Q: A tryptophan in a short loop between two helices marks this site on a helix-turn-helix DNA binding domain protein. How does the starting nanobody meet it?

The target sequence: MTRGKIPGMTDSPTPPTNRAVADKLGLSESGVSRLRSGDRLPSLALMQKIEAAYGWSVQGQSIARTHNDWRGAFEKVLVAADRFDDA

The starting nanobody: QLQLVESGGGLVQPGGSLRLSCEASGFIYFEIGTAWYRQAPGKQRELVAFITFTGKTKYADSVKGRFTISRDNAKNTVYLQMNSLRPEDTAIYYCAKSTYGYNDEVKYYWGKGTPVTVSS

A: All structures and outcomes here are computed predictions, untested by experiment. Numbering runs sequentially along each chain and follows no antibody scheme. The binder's CDR1 lies along the target loop of Gly55, Trp56 and Ser57, pairing with it through backbone hydrogen bonds. CDR2 and CDR3 reach the neighboring helices and the target's two tails. Each round builds on the running best, initially this design.

Q: What does tyrosine 102 to valine do in the binder's CDR3?

A: It is expected to hurt badly. Tyr102 rests against the target's Ile63, Ala64 and His67 and hydrogen-bonds to Asp69. Valine has neither the reach nor the hydroxyl, which may explain the loss, though the variant cannot be placed reliably on the target. Tyrosine stays.

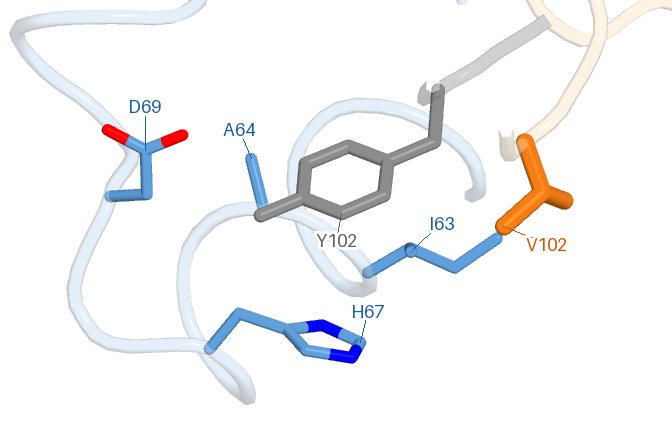
Tyrosine 102 to valine is laid onto the earlier pose, with the old side chain gray, the new one orange, and target Ile63, Ala64, His67 and Asp69 blue. Each close-up shows one of several predicted models, with close polar atoms joined by dashes; some don't hold up in repeat predictions, and the text doesn't count them.

Q: And phenylalanine 27 to arginine, in CDR1?

A: That variant is predicted to bind far worse and is dropped. Phe27 lies against Gln59 on a target helix. With arginine no dependable pose emerges, so it is only an inference that a flexible, charged chain covers this surface less well than a flat ring.

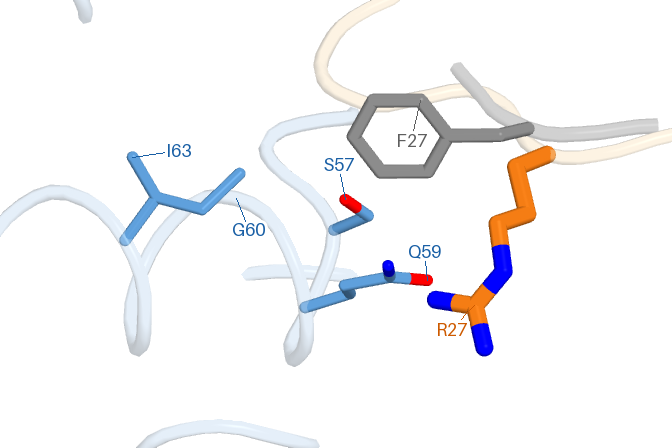
Phenylalanine 27 to arginine is overlaid on the earlier pose near target Gln59 and Ile63.

Q: What about tyrosine 29 to valine in CDR1, with lysine 56 to histidine in CDR2?

A: The pair is computed to be strongly unfavorable, and neither is kept. Tyr29 hydrogen-bonds to the target's Trp56, nestles against Trp56 and Gly60, and bonds through its backbone to Ser57. The binder's Lys56 only grazes target Asp85. The tyrosine has more to lose, but the new arrangement is uncertain and this round cannot separate the two.

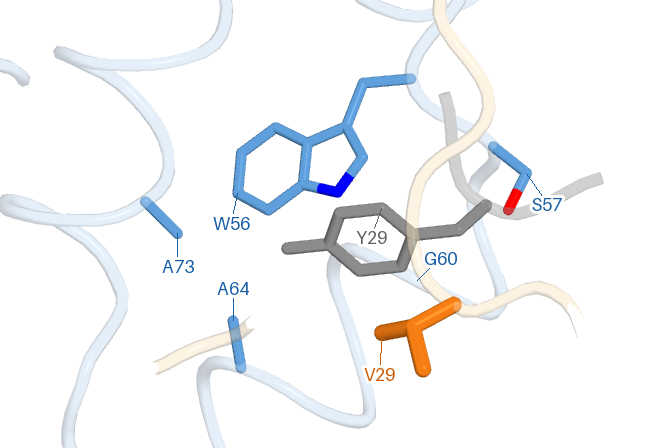
Tyrosine 29 to valine is shown with target Trp56, Ser57 and Gly60.

Q: How do isoleucine 32 to leucine in CDR1 and threonine 54 to glycine in CDR2 fare?

A: Together they are expected to help, and both enter the running best. Leu32 leans on the target's Phe84 as isoleucine does. Gly54 gives up threonine's hydrogen bond to target Asp85 and makes no lasting contact, while the binder's Phe50 now meets Phe84 too. A reshaped hydrophobic side chain and a more pliable loop may let those rings settle together, but neither substitution can take the credit alone.

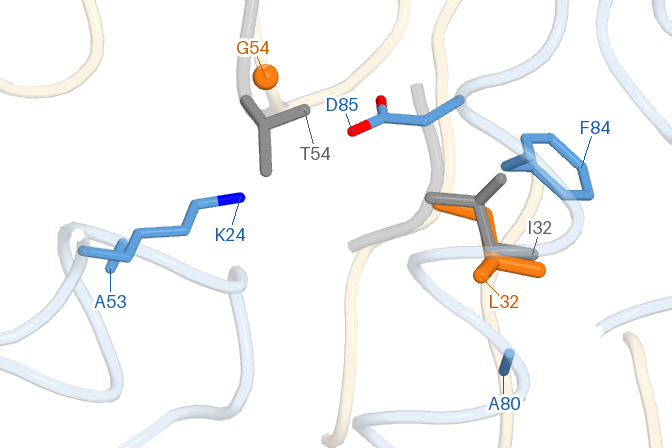
Isoleucine 32 to leucine and threonine 54 to glycine appear with target Ala80, Phe84 and Asp85.

Q: What comes of phenylalanine 30 to leucine, with lysine 56 to arginine?

A: This design is predicted to bind far worse, so both are discarded. In CDR1, Phe30 spans the target's loop residues Gly55 and Trp56 and its helical Val77 and Ala80, whereas the binder's Lys56 still just brushes target Asp85. Leucine may fill that largely nonpolar patch poorly, but the variant has no trustworthy placement and arginine could contribute.

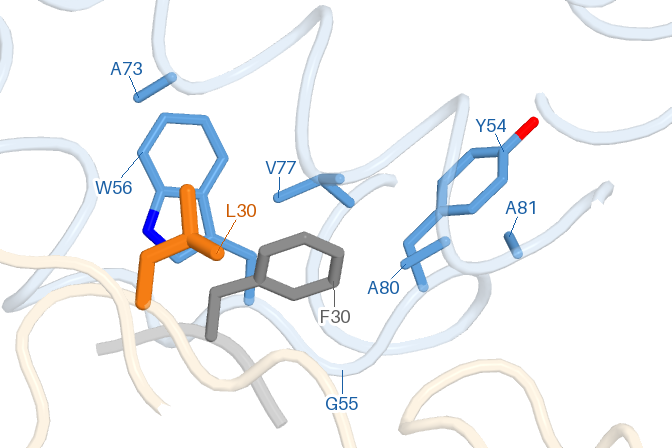
Phenylalanine 30 to leucine is shown among target Gly55, Trp56, Val77 and Ala80.

Q: And threonine 52 to methionine, in CDR2?

A: It is computed to be highly unfavorable, and threonine remains. Thr52 sits against the target's Phe84. A longer side chain might crowd that ring, although methionine's own contacts cannot be established.

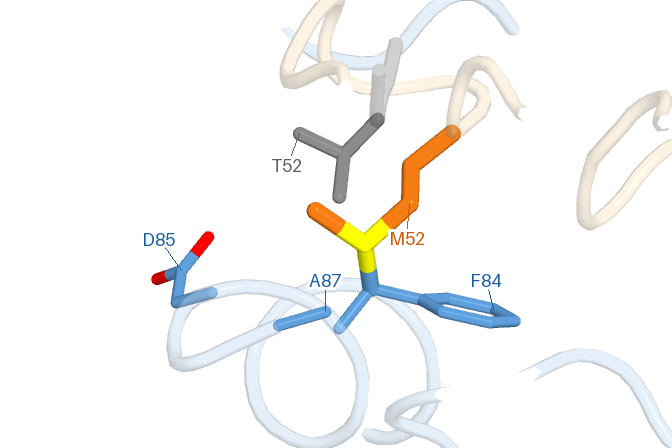
Threonine 52 to methionine appears beside target Phe84, Asp85 and Ala87.

Q: What about phenylalanine 53 to isoleucine in CDR2, plus serine 98 to aspartate in CDR3?

A: They are expected to hurt severely and are left behind. Phe53 covers the target from Ala52 to Gly55, where a helix ends, and the binder's Ser98 touches target Ile6. The variant's position is unresolved. Losing a broad ring, putting a charge beside a hydrophobic residue, or both could be responsible.

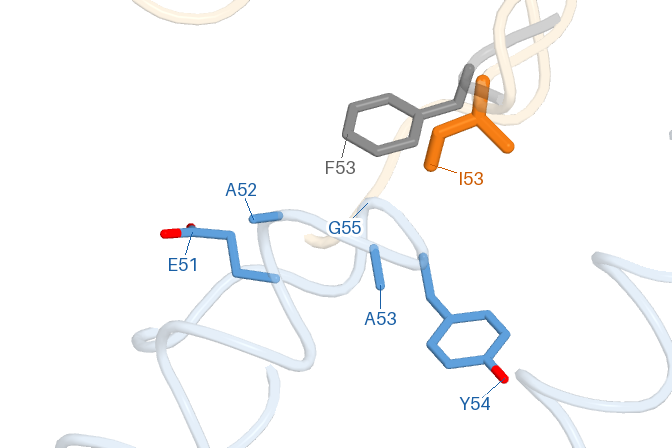
Phenylalanine 53 to isoleucine is laid onto the earlier pose by target Ala52, Ala53, Tyr54 and Gly55.

Q: What does tyrosine 29 to valine do alone?

A: The design is again predicted to bind far worse, so this substitution needs no partner to do damage. No clear pose replaces the old one. Valine probably cannot reach across the target's Trp56 and Gly60, and its side chain cannot hydrogen-bond. Tyr29 is retained.

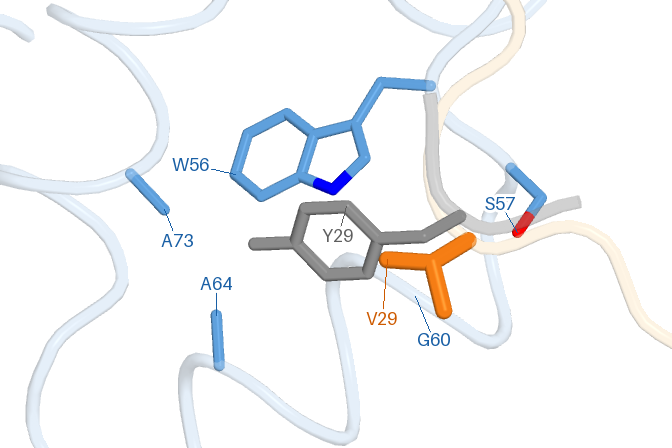
Tyrosine 29 to valine is drawn with target Trp56, Ser57, Gly60, Ala64 and Ala73.

Q: How about lysine 107 to leucine, in CDR3?

A: That is computed to be about neutral, and the running best keeps lysine. Lys107 has no regular partner, whereas leucine touches the target's Met1 and Arg3. The binder also gains a salt bridge from Glu105 to target Arg3 and a hydrogen bond from Thr52 to target Asp85, while its Phe50 leaves target Ile6. Contacts with presumably mobile tails may be worth little here.

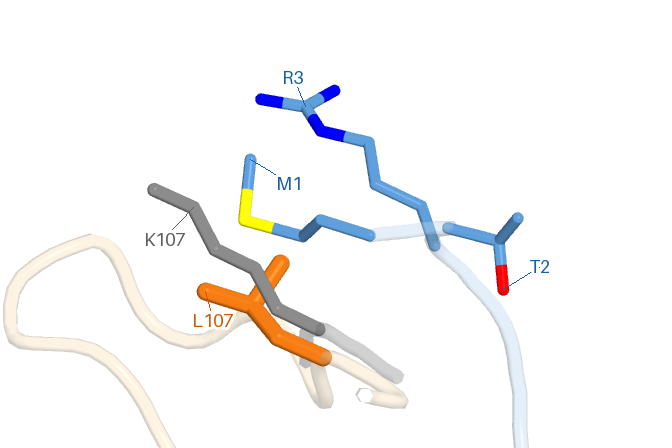
Lysine 107 to leucine is shown near target Met1, Thr2 and Arg3.

Q: And phenylalanine 30 to isoleucine?

A: It is expected to hurt greatly, so the ring stays. Where Phe30 links the target's Trp56 loop to Val77 and Ala80, the isoleucine variant finds no convincing fit. This single substitution suggests that being hydrophobic is not enough, and that size or flatness matters.

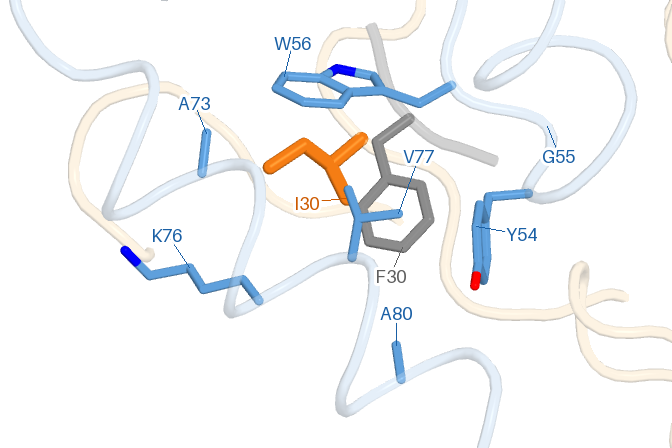
Phenylalanine 30 to isoleucine appears among target Gly55, Trp56, Val77 and Ala80.

Q: What happens with tyrosine 29 to isoleucine?

A: This is computed to be very unfavorable and is not adopted. Its contacts are uncertain, but isoleucine, though larger than valine, still lacks the ring and hydroxyl that seem to suit the target's Trp56.

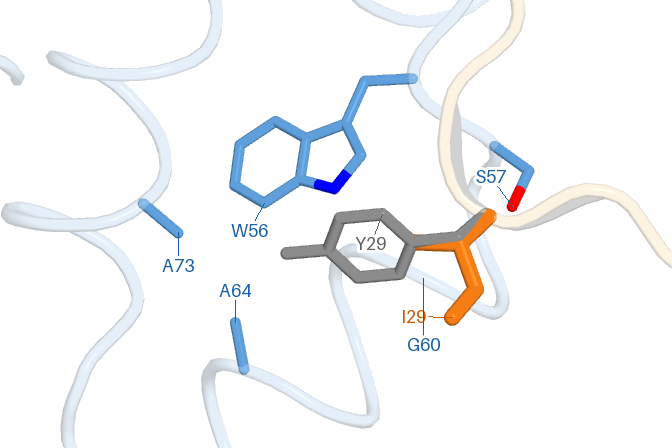
Tyrosine 29 to isoleucine is shown beside target Trp56, Ser57 and Gly60.

Q: And tyrosine 100 to valine, in CDR3?

A: The variant is predicted to bind better and becomes the running best. Tyr100 only skims the target's Lys76, and Val100 only skims its Ile6. Elsewhere, binder Thr52 gains a hydrogen bond to target Asp85 and binder Val106 meets target Gly4, while the binder's Phe50 and Tyr108 leave Ile6. Removing a bulky, little-used ring may let the loops resettle, but the contacts give no clear explanation.

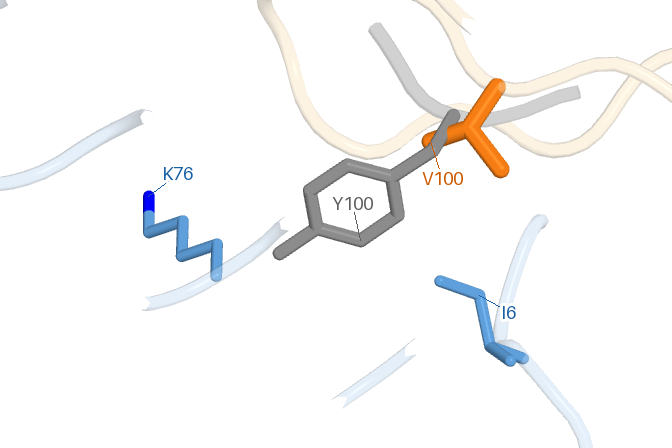
Tyrosine 100 to valine is drawn with target Ile6 and Lys76.

Q: What does tyrosine 29 to glycine do?

A: It is expected to hurt sharply, and tyrosine is kept. Glycine removes the side chain that lies on the target's Trp56 and Gly60, and leaves the pose in doubt. It could in principle still bond through its backbone to target Ser57, so that ability alone seems insufficient.

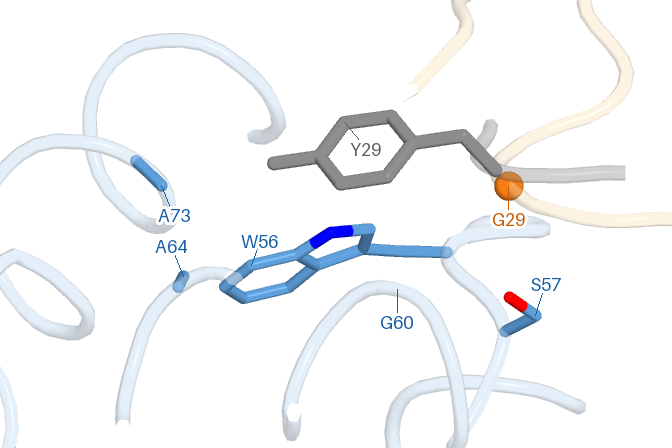
Tyrosine 29 to glycine is overlaid on the earlier pose with target Trp56, Ser57 and Gly60.

Q: How does lysine 56 to leucine fare?

A: It is computed to be unfavorable, so lysine stays. In the running best, Lys56 now hydrogen-bonds to the backbone of the target's Asp85. Leucine cannot make that bond and rests on target Ala87. Binder Phe50 also trades target Phe84 for Pro7, and binder Val106 loses target Gly4. Lysine plausibly suits this acidic tail better than a nonpolar residue does.

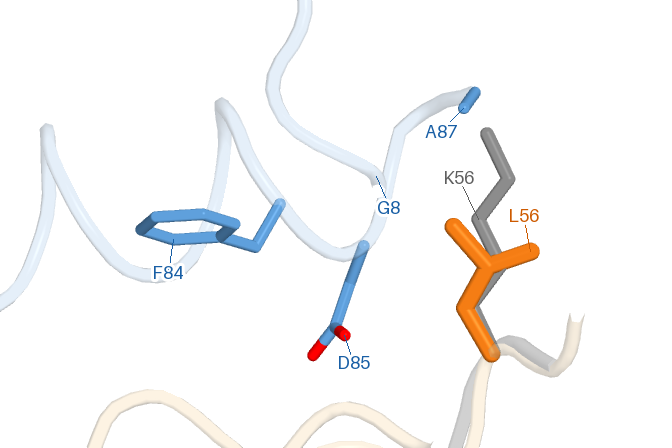
Lysine 56 to leucine is shown near target Phe84, Asp85 and Ala87, with the old binder laid onto the new pose.

Q: What about phenylalanine 30 to isoleucine, now that Val100 is present?

A: Once more the variant is predicted to bind far worse and is set aside. Phe30 still covers the target's Gly55, Trp56, Val77 and Ala80, and isoleucine yields no reliable complex. The apparent need for the ring holds in both backgrounds.

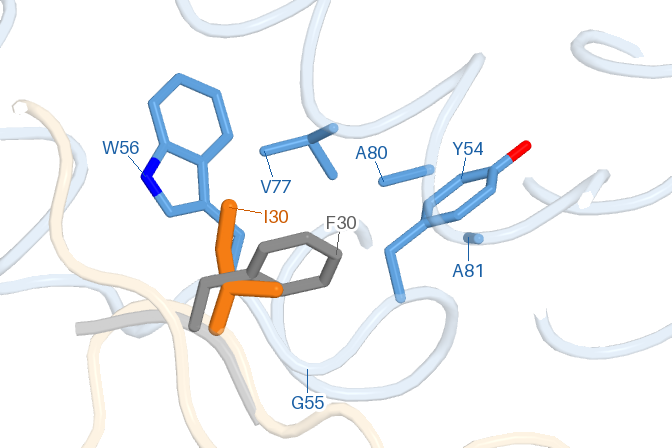
Phenylalanine 30 to isoleucine is laid onto the earlier pose among target Trp56, Val77 and Ala80.

Q: And aspartate 104 to valine, in CDR3?

A: That is expected to hurt, and aspartate remains. Asp104 lies against the target's Lys76 and forms a salt bridge with it, while valine keeps only the packing. The binder's Ser98 and Tyr108 pick up target Ile6, its Phe50 picks up target Pro7, and its Val106 loses target Gly4. The added packing apparently fails to replace the charge pair.

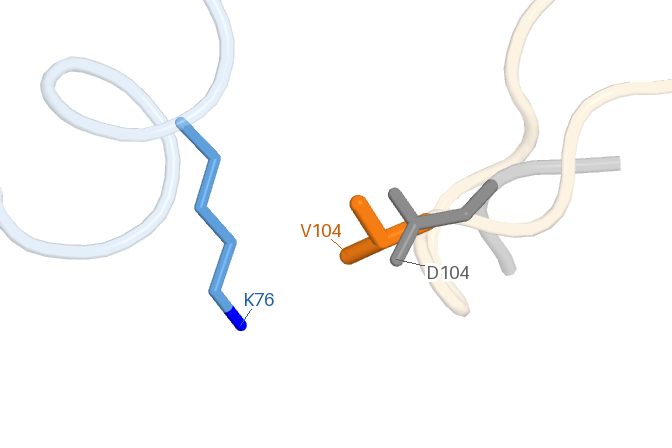
Aspartate 104 to valine appears beside target Lys76.

Q: What does serine 98 to arginine do?

A: It is computed to be favorable and joins the running best. Ser98 has no consistent contact at this stage, whereas arginine reaches the target's Asp85 and forms a salt bridge. The pose shifts: binder Thr52 moves its hydrogen bond from target Asp85 to Asp82, which binder Lys56 now also touches. The binder's Leu32 and Val106 lose target Phe84 and Gly4, respectively. A long, positive side chain likely complements the acidic tail, though the rearrangement may contribute.

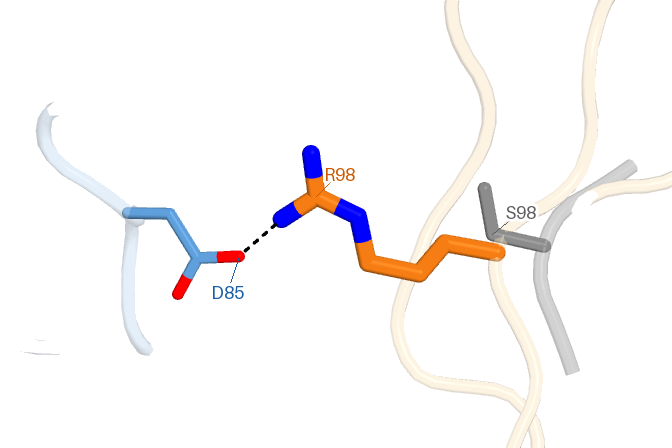
Serine 98 to arginine is shown with target Asp85.

Q: Which design is best overall?

A: It is the one carrying isoleucine 32 to leucine, threonine 54 to glycine, serine 98 to arginine and tyrosine 100 to valine. It is predicted to bind far better than the start, with a confidently modelled interface.

Its sequence: QLQLVESGGGLVQPGGSLRLSCEASGFIYFELGTAWYRQAPGKQRELVAFITFGGKTKYADSVKGRFTISRDNAKNTVYLQMNSLRPEDTAIYYCAKRTVGYNDEVKYYWGKGTPVTVSS

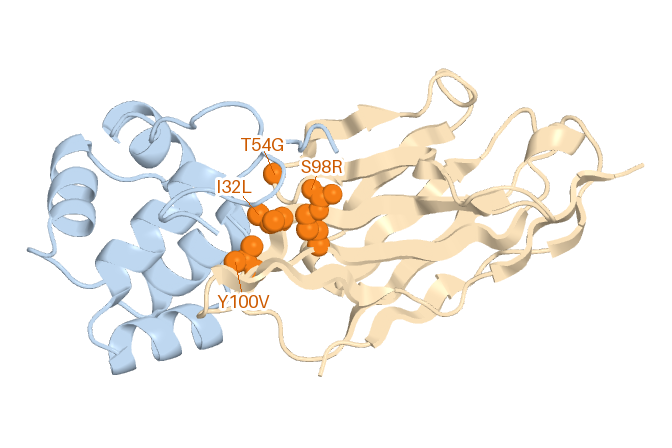
The whole final complex shows the target in pale blue and the binder in pale orange, with side chains that differ from the start as orange spheres.

Q: So what does this target want from a binder?

A: The predictions favor an aromatic CDR1 whose backbone pairs with the target's Trp56 loop. The binder's Tyr29 lies on Trp56 and Gly60, its Phe30 bridges to Val77 and Ala80, and its Phe27 covers Gln59 and Ile63. They also favor the binder's Tyr102 against that same helix. Its Phe53 covers the end of another helix, though its importance is never isolated.

Around that core they favor matched charges, with binder Asp104 facing target Lys76, and binder Arg98 and Lys56 facing the acidic tail. Compact, polar Thr52 suits the space beside target Asp82 and Phe84. The binder's Leu32 and Gly54 are supported only as a pair.

The predictions argue against aliphatic replacements at binder positions 29, 30 and 102, glycine at 29, arginine at 27, methionine at 52, and nonpolar residues at 56 and 104. A ring seems to earn its place by lying against the target, and at position 100, where it hardly touches, the smaller valine is favored.